# Mutating an antibody against TsaE

The target was TsaE from *Orientia tsutsugamushi*, a protein involved in making the tRNA modification threonylcarbamoyladenosine.

Target sequence: MVEIKLGNRSATKAFAQHLAVNLKPGSIVTFSGDLGAGKTFICREIIRTICGMNTIVSSPTFNVLQKYQADNFAIYHFDLYRLRDSSEIYELGIEDAWQQNICLIEWPELIEAIIPRPYISIRITMNANLERIISVVNLL

Starting antibody Fv: VH: QVQLVQSGAEVKKPGASVKVSCKAFGYTFTYYNIHWVRQAPGQGLEWVGWIYPLNGETNYAQKFQGRVTMTRDTSISTAYMELSRLRSDDTAVYYCARLDGIFGQLGIWGQGTMVTVSS VL: DIQMTQSPSSVSASVGDRVTIACRASESVSRFLNWYQQRPGKAPQLLIYAANKLQSGVPSRFSGSGSGTDFTLTINSLQPEDFATYYCQQFTFPTSTFGGGTKLEIK

Backbone model:
């Protein structure tokens, strides 16, 4: 586990861009932490870095999933906050998605047991100074 | 196997430009950043910059801003570094290296290209 | 710009010795610190990443420690092939900096 302190929004954006350049088809990244901690912001910056600065990134809140086309693969952006049962995720095609695509999964707790290894787990919290603390774990 | 193969040695005069190539083998070229690092004779390693081959985005060390241009040709899996307005202190071995993880580690290196700048 | 200072700039040692090389960053780089070995006439090779994680294929006599600003590379039971120059490298997106290097010579 590695902890990273990000002092402002610009530093958080730089971290997201760095994470993006380390992802490739088959990569899975999970994002946990409190509401408003910055999970969706980081996901959007990853998508814009890979798919282009003009990519319109909408929240997957009501649809649970949004897809973005990159070169020869897609980015699947999941927000599982409202998921009530892990079986629902299979109807969204998650198994096909994570074989040849990049999967960004917000609120992964309900499905953590089924996510294929390896993947990157990111936890985001705020300290007393309103700085973001990012925990990064490679789950092998 | 996974390797980076660079173009051959160059001899240039002050004021000229040089373009070094770095061809990738054994992996999908667009999935990994390529960094450029140079080493003057008898000196340490100096980071020059990186290119993200998927979209062509670059970042250069401040020292090289305005003189270095990094490009790529994804159809032949090749990265390029061009350095202009050469000076004698640009004499160095120039390496390309692949970014291999989130911590900035450079796991695969090319063999190096000697660039000699002399009058 | 984050400055990386290595010490010592050179060290003489014998086969079997334990050698410690230091690297100091001008500001915190967390665990974004990597170590490289360079033998004469060769490209650098990655030894340690994320301050203390051993790269695949690197002998266990190499170890790294530290976080933030102060980092150490340790070589236990020095072997003849370990006589080389060692570099630390920080990466704090979007830029990187190398230390000045430490040359390890046969005593």
């Amino acid at each position: 586990m590695v902890e990273i302190k990000l002092g402002n929004r610009s530093a958080t954006k730089a971290f997201a861009q760095h994470l993006a350049v380390n992802l490739k088809p088959g990569s899975i990244v999970t994002f946990s932490g409190d509401l408003g901690a910055g999970k969706t912001f980081i996901c959007r910056e990853i998508i814009r870095t890979i798919c282009g600065m003009n990519t319109i990134v909408s929240s997957p809140t009501f649809n649970v999933l949004q897809k973005y086309q990159a070169d020869n693969f897609a980015i699947y952006h999941f927000d599982l906050y409202r998921l009530r049962d892990s079986s629902e995720i299979y109807e969204l095609g998650i198994e096909d998605a994570w074989q040849q695509n990049i999967c960004l999964i917000e609120w992964p707790e309900l499905i953590e047991a089924i996510i294929p290894r390896p993947y990157i787990s990111i936890r985001i919290t705020m300290n007393a100074n309103l700085e973001r603390i990012i925990s990064v774990v490679n789950l092998l | 196997q996974v390797q980076l193969v660079q173009s051959g040695a160059e001899v240039k005069k002050p004021g000229a430009s040089v373009k070094v190539s770095c061809k990738a083998f054994g992996y999908t070229f667009t999935y990994y950043n390529i960094h450029w690092v140079r080493q003057a004779p008898g000196q340490g390693l100096e980071w020059v910059g990186w290119i993200y081959p998927l979209n062509g985005e670059t970042n250069y060390a401040q020292k090289f801003q305005g003189r270095v241009t990094m490009t790529r040709d994804t159809s032949i899996s090749t990265a390029y570094m061009e350095l202009s307005r050469l000076r004698s202190d640009d004499t160095a071995v120039y390496y390309c290296a692949r970014l291999d993880g989130i911590f900035g580690q450079l796991g695969i290196w090319g063999q190096g290209t000697m660039v000699t700048v002399s009058s | 710009d984050i400055q990386m200072t290595q010490s010592p700039s050179s060290v003489s040692a014998s086969v079997g010795d334990r050698v410690t090389i230091a690297c100091r960053a001008s500001e915190s780089v967390s665990r974004f610190l990597n170590w490289y070995q360079q033998r004469p006439g060769k490209a650098p090779q990655l030894l340690i990443y994320a301050a203390n994680k051993l790269q695949s294929g690197v002998p266990s006599r190499f170890s790294g420690s530290g976080s933030g600003t102060d980092f150490t590379l340790t070589i236990n039971s020095l072997q003849p092939e370990d006589f080389a120059t060692y570099y630390c490298q920080q990466f704090t997106f979007p830029t990187s900096t190398f230390g000045g290097g430490t040359k390890l010579e046969i005593k």

The site centred on a helix bearing A14, Q17, H18, V21 and N22, flanked by the N-terminal strand, a loop containing K24, and helical T49 and I50. Antibody residues are prefixed H: (heavy) or L: (light), target residues have no prefix, and numbering is sequential along each chain. All structures and binding outcomes here were computed, not measured in an experiment. Each mutation was made on the best design so far, the incumbent.

## Trial 1: F to N at position L:93

In CDR-L3, L:F93 rested against A14, Q17 and H18. Asparagine was predicted to weaken binding greatly. The variant could not be placed reliably, perhaps because a small amide could not replace the ring's broad surface.

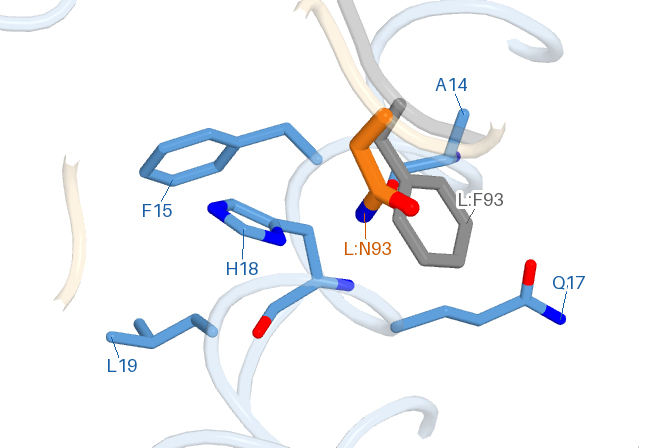
F (gray) to N (orange) at L:93, overlaid on the earlier pose, with target A14, F15, Q17, H18 and L19 in blue. The close-ups each come from a single predicted structure, whose polar contacts are dashed; the text goes by what most predictions agree on, which may be fewer bonds.

## Trial 2: Y to F at position H:52

H:Y52 in CDR-H2 lay against V21. Removing its hydroxyl was expected to hurt badly. No dependable pose emerged, so the hydroxyl seemed to matter, although the V21 contact did not explain why.

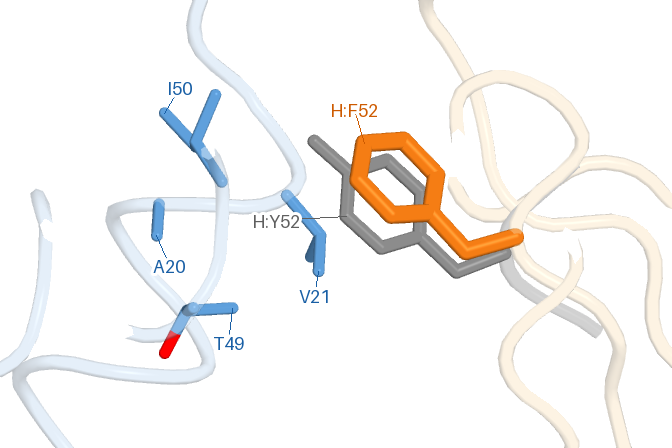
Y to F at H:52, near A20, V21, T49 and I50.

## Trial 3: F to T at position L:93

Threonine replaced the ring covering A14, Q17 and H18. The predicted effect was negative, and the pose was uncertain. Together with asparagine, this suggested a need for a large hydrophobic side chain.

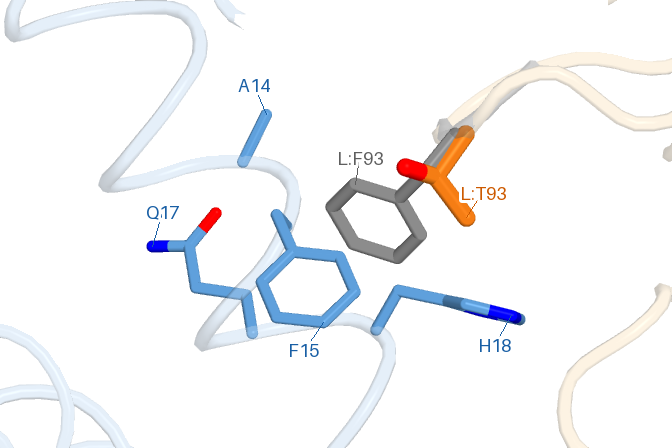
F to T at L:93, overlaid on the earlier pose beside A14, F15, Q17 and H18.

## Trial 4: R to K at position L:31

L:R31 in CDR-L1 contacted V2 on the target's strand. Lysine was expected to help, and this variant became the incumbent. The V2 contact persisted, while L:F32 also reached V2 and H:Y52 reached T49. A slimmer side chain of the same charge may have let the surfaces settle closer.

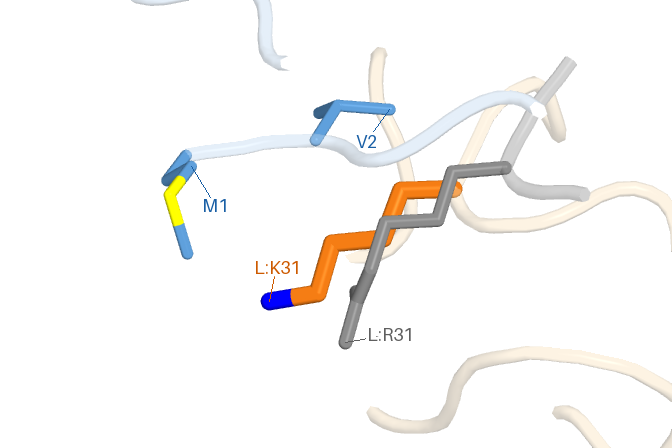
R to K at L:31, beside M1 and V2.

## Trial 5: G to Q at position H:101

H:G101 in CDR-H3 grazed H18 and N22. With glutamine, the antibody was far less likely to bind, by the model. Its placement became unclear; the loop probably needed glycine's small size or backbone freedom.

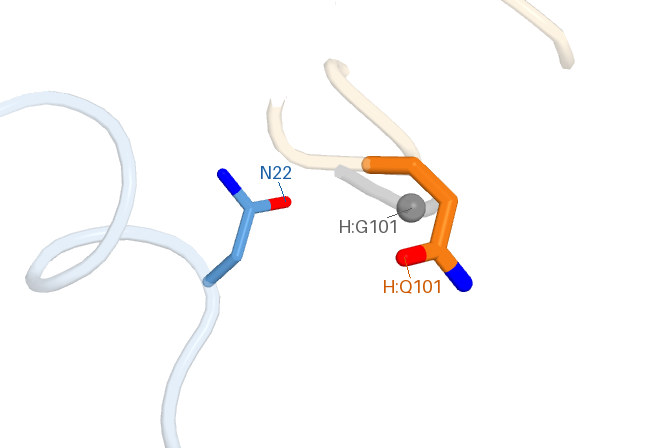
G to Q at H:101, beside N22.

## Trial 6: L to V at position H:54

H:L54 in CDR-H2 leaned on I50. Valine was predicted to be very damaging, and gave no trustworthy pose. Though also hydrophobic, it is shorter and branches nearer the backbone, which may have cost reach or strained the loop.

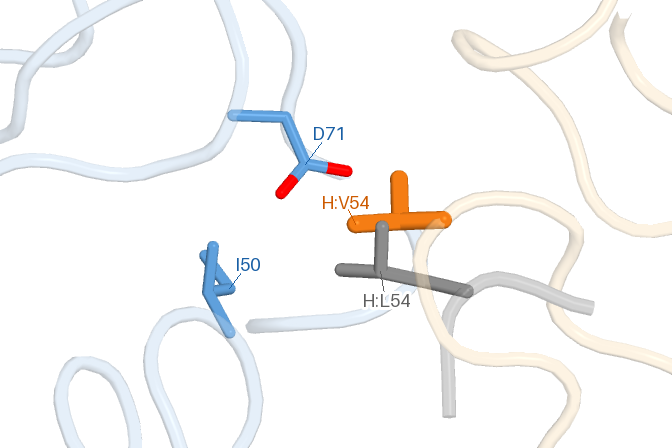
L to V at H:54, near I50 and D71.

## Trial 7: E to L at position H:57

H:E57, also in CDR-H2, brushed Q17. Leucine was predicted to strengthen binding greatly and was carried forward. It only skimmed T49, too little to explain the gain. Removing a charge that was costly to bury partially was one possible reason.

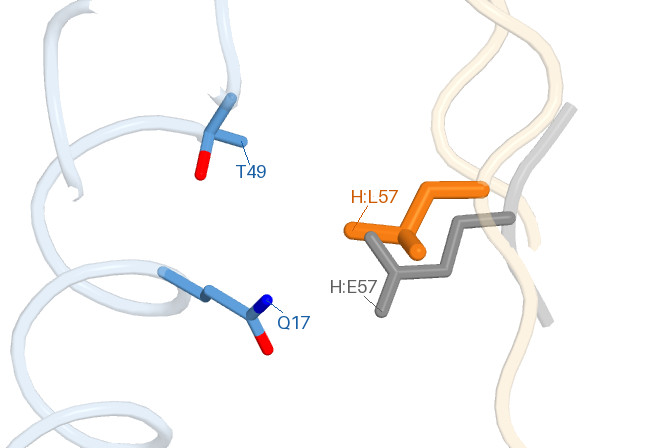
E to L at H:57, near Q17 and T49.

## Trial 8: T to P at position L:95

L:T95 in CDR-L3 had no persistent contact with the target. Proline was predicted to be advantageous and joined the incumbent. It made no lasting contact either, but H:W50 now met Q17, H:Y52 met I50 and H:L54 met F73. Proline restricts the backbone, so it may have acted indirectly by shaping its loop.

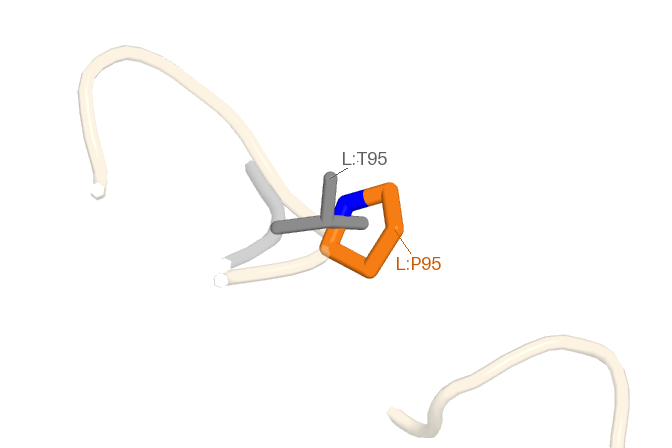
T to P at L:95, with no target residue close enough to show.

## Trial 9: G to Q at position H:104

H:G104 in CDR-H3 lightly touched H18. The predicted effect of glutamine was strongly negative. Both it and L:P94 pressed against H18, but H:I102 lost its backbone hydrogen bond to H18, and H:W50 left Q17. The added bulk apparently displaced more valuable interactions.

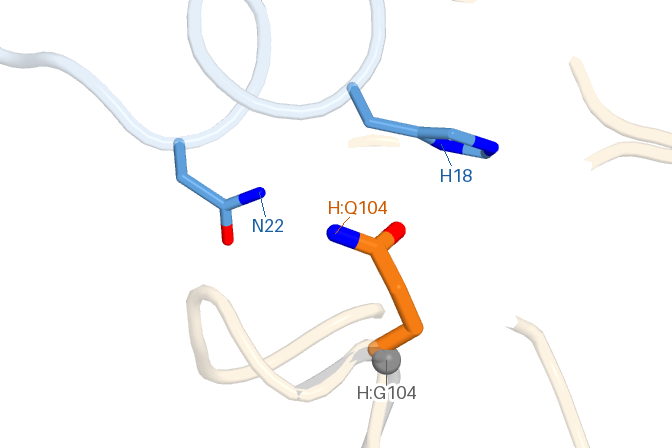
G to Q at H:104, near H18 and N22.

## Trial 10: F to Q at position L:91

L:F91 in CDR-L3 sat against H18. Glutamine was predicted to be tolerated, without displacing the incumbent. It made only glancing contact with H18, suggesting that this ring was dispensable.

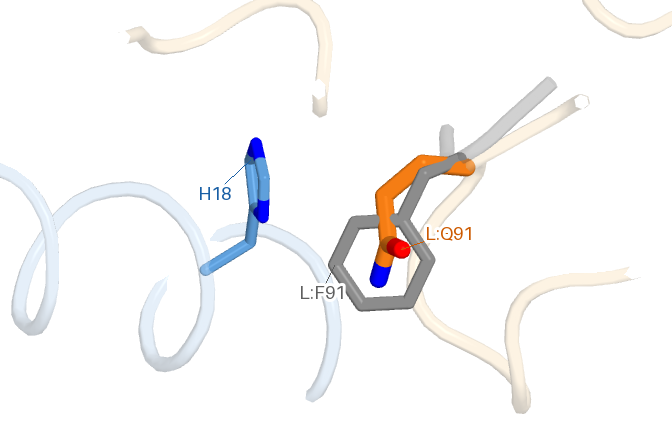
F to Q at L:91, beside H18.

## Trial 11: K to L at position L:31

L:K31 rested on V2. Leucine left predicted binding about the same, so lysine stayed. The V2 contact survived, although H:Y32 lost its contact with K24. Positive charge seemed unnecessary here, since either side chain could offer V2 an aliphatic surface.

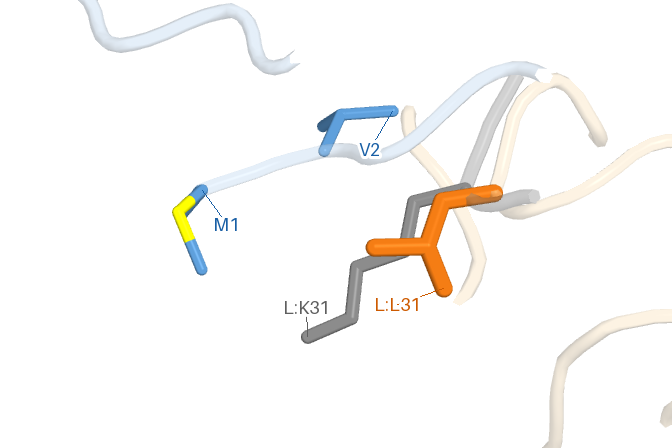
K to L at L:31, beside M1 and V2.

## Trial 12: D to F at position H:100

H:D100 in CDR-H3 just reached N22. Phenylalanine was expected to make little difference and was not kept. The ring found no stable partner on the target, which may explain why so large a chemical change mattered so little.

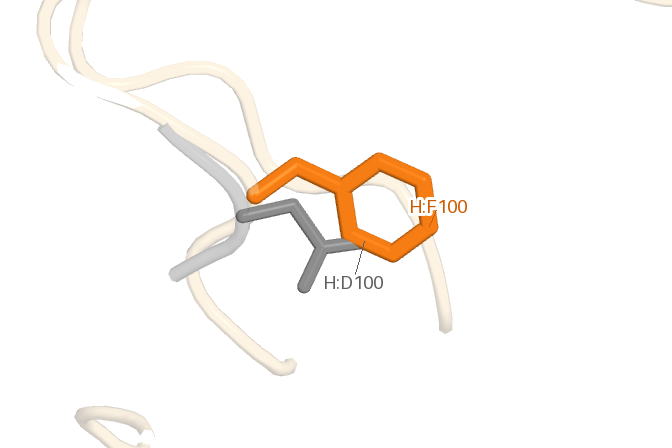
D to F at H:100, with no target residue near enough to draw.

## Trial 13: L to Y at position H:99

H:L99 in CDR-H3 lay against N22. Tyrosine was predicted to weaken binding sharply. It hydrogen-bonded to H18 and contacted V21 and N22, so the contacts did not account for the result. The larger ring may have crowded the centre of the interface.

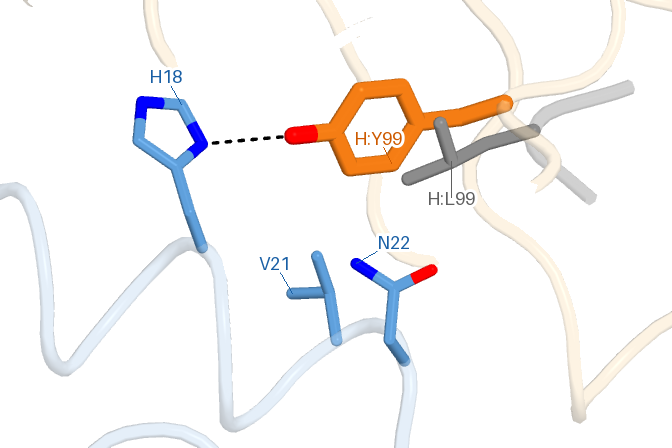
L to Y at H:99, near H18, V21 and N22.

## Trial 14: G to N at position H:104

Asparagine replaced the glycine that grazed H18. This mutation was expected to hurt. The new side chain lay against H18 and hydrogen-bonded to it, but H:I102 lost its backbone bond to N22. As with glutamine, a side chain here seemed to disturb the loop's fit.

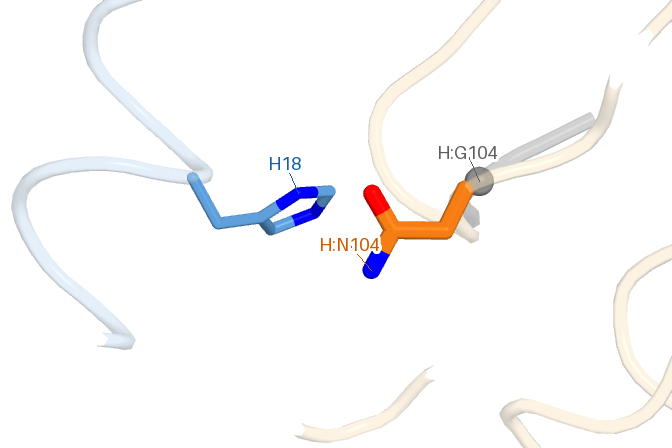
G to N at H:104, beside H18.

## Trial 15: N to I at position H:33

H:N33 in CDR-H1 contacted V21. By the model, isoleucine made binding much less likely. It retained that contact, while L:K31 lost V2. Its branched shape may have shifted the antibody, though the local contacts offered no clear explanation.

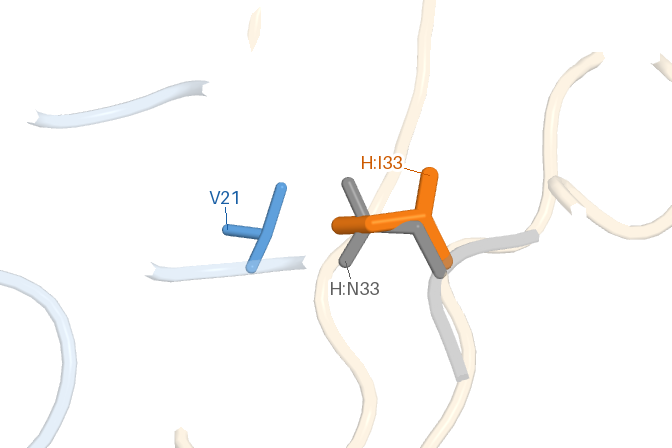
N to I at H:33, beside V21.

## Trial 16: N to R at position H:59

H:N59 in CDR-H2 had marginal contact with Q17. The predicted effect of arginine was neutral, and the incumbent stood. It formed a hydrogen bond to Q17, perhaps offset by the cost of ordering and desolvating a long, charged side chain.

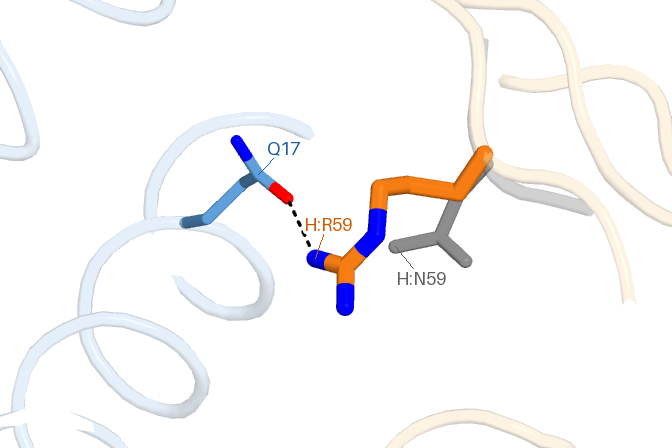
N to R at H:59, beside Q17.

## The final design and what the target favored

The best design came from trial 8 and combined R to K at L:31, E to L at H:57 and T to P at L:95. It was predicted to be far more likely to bind than the start, with a confidently modelled interface.

Final sequence: VH: QVQLVQSGAEVKKPGASVKVSCKAFGYTFTYYNIHWVRQAPGQGLEWVGWIYPLNGLTNYAQKFQGRVTMTRDTSISTAYMELSRLRSDDTAVYYCARLDGIFGQLGIWGQGTMVTVSS VL: DIQMTQSPSSVSASVGDRVTIACRASESVSKFLNWYQQRPGKAPQLLIYAANKLQSGVPSRFSGSGSGTDFTLTINSLQPEDFATYYCQQFTFPPSTFGGGTKLEIK

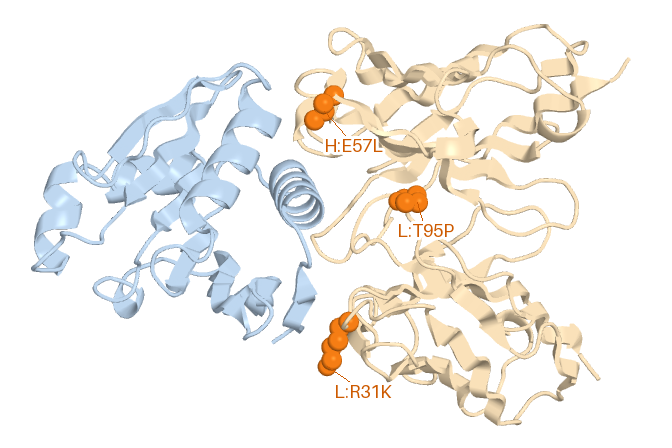
The final complex, with the target pale blue, the antibody pale orange and the mutated side chains as orange spheres.

At the centre, the backbone of H:I102 hydrogen-bonded to H18 and N22, and that of H:G101 to N22. L:F93 covered a hydrophobic patch of I4, L6, A14 and F15. CDR-L1 and H:F103 held the N-terminal strand, H:N55 bonded to the backbone of T49 and I50, and H:Y31 and H:Y32 lay against K24.

The predictions favored glycine at H:101 and H:104, the aromatic ring at L:93, tyrosine at H:52, asparagine at H:33, and leucine at H:54, H:57 and H:99. They also favored lysine or leucine against V2 at L:31, and proline behind the interface at L:95. L:91, H:59 and H:100 each tolerated the one alternative tried.

They disfavored small polar residues at L:93, added bulk at H:99, H:101 or H:104, and even conservative trimming at H:52 or H:54. Above all, they favored preserving the backbone fit of CDR-H3 against the helix over adding side-chain contacts to H18.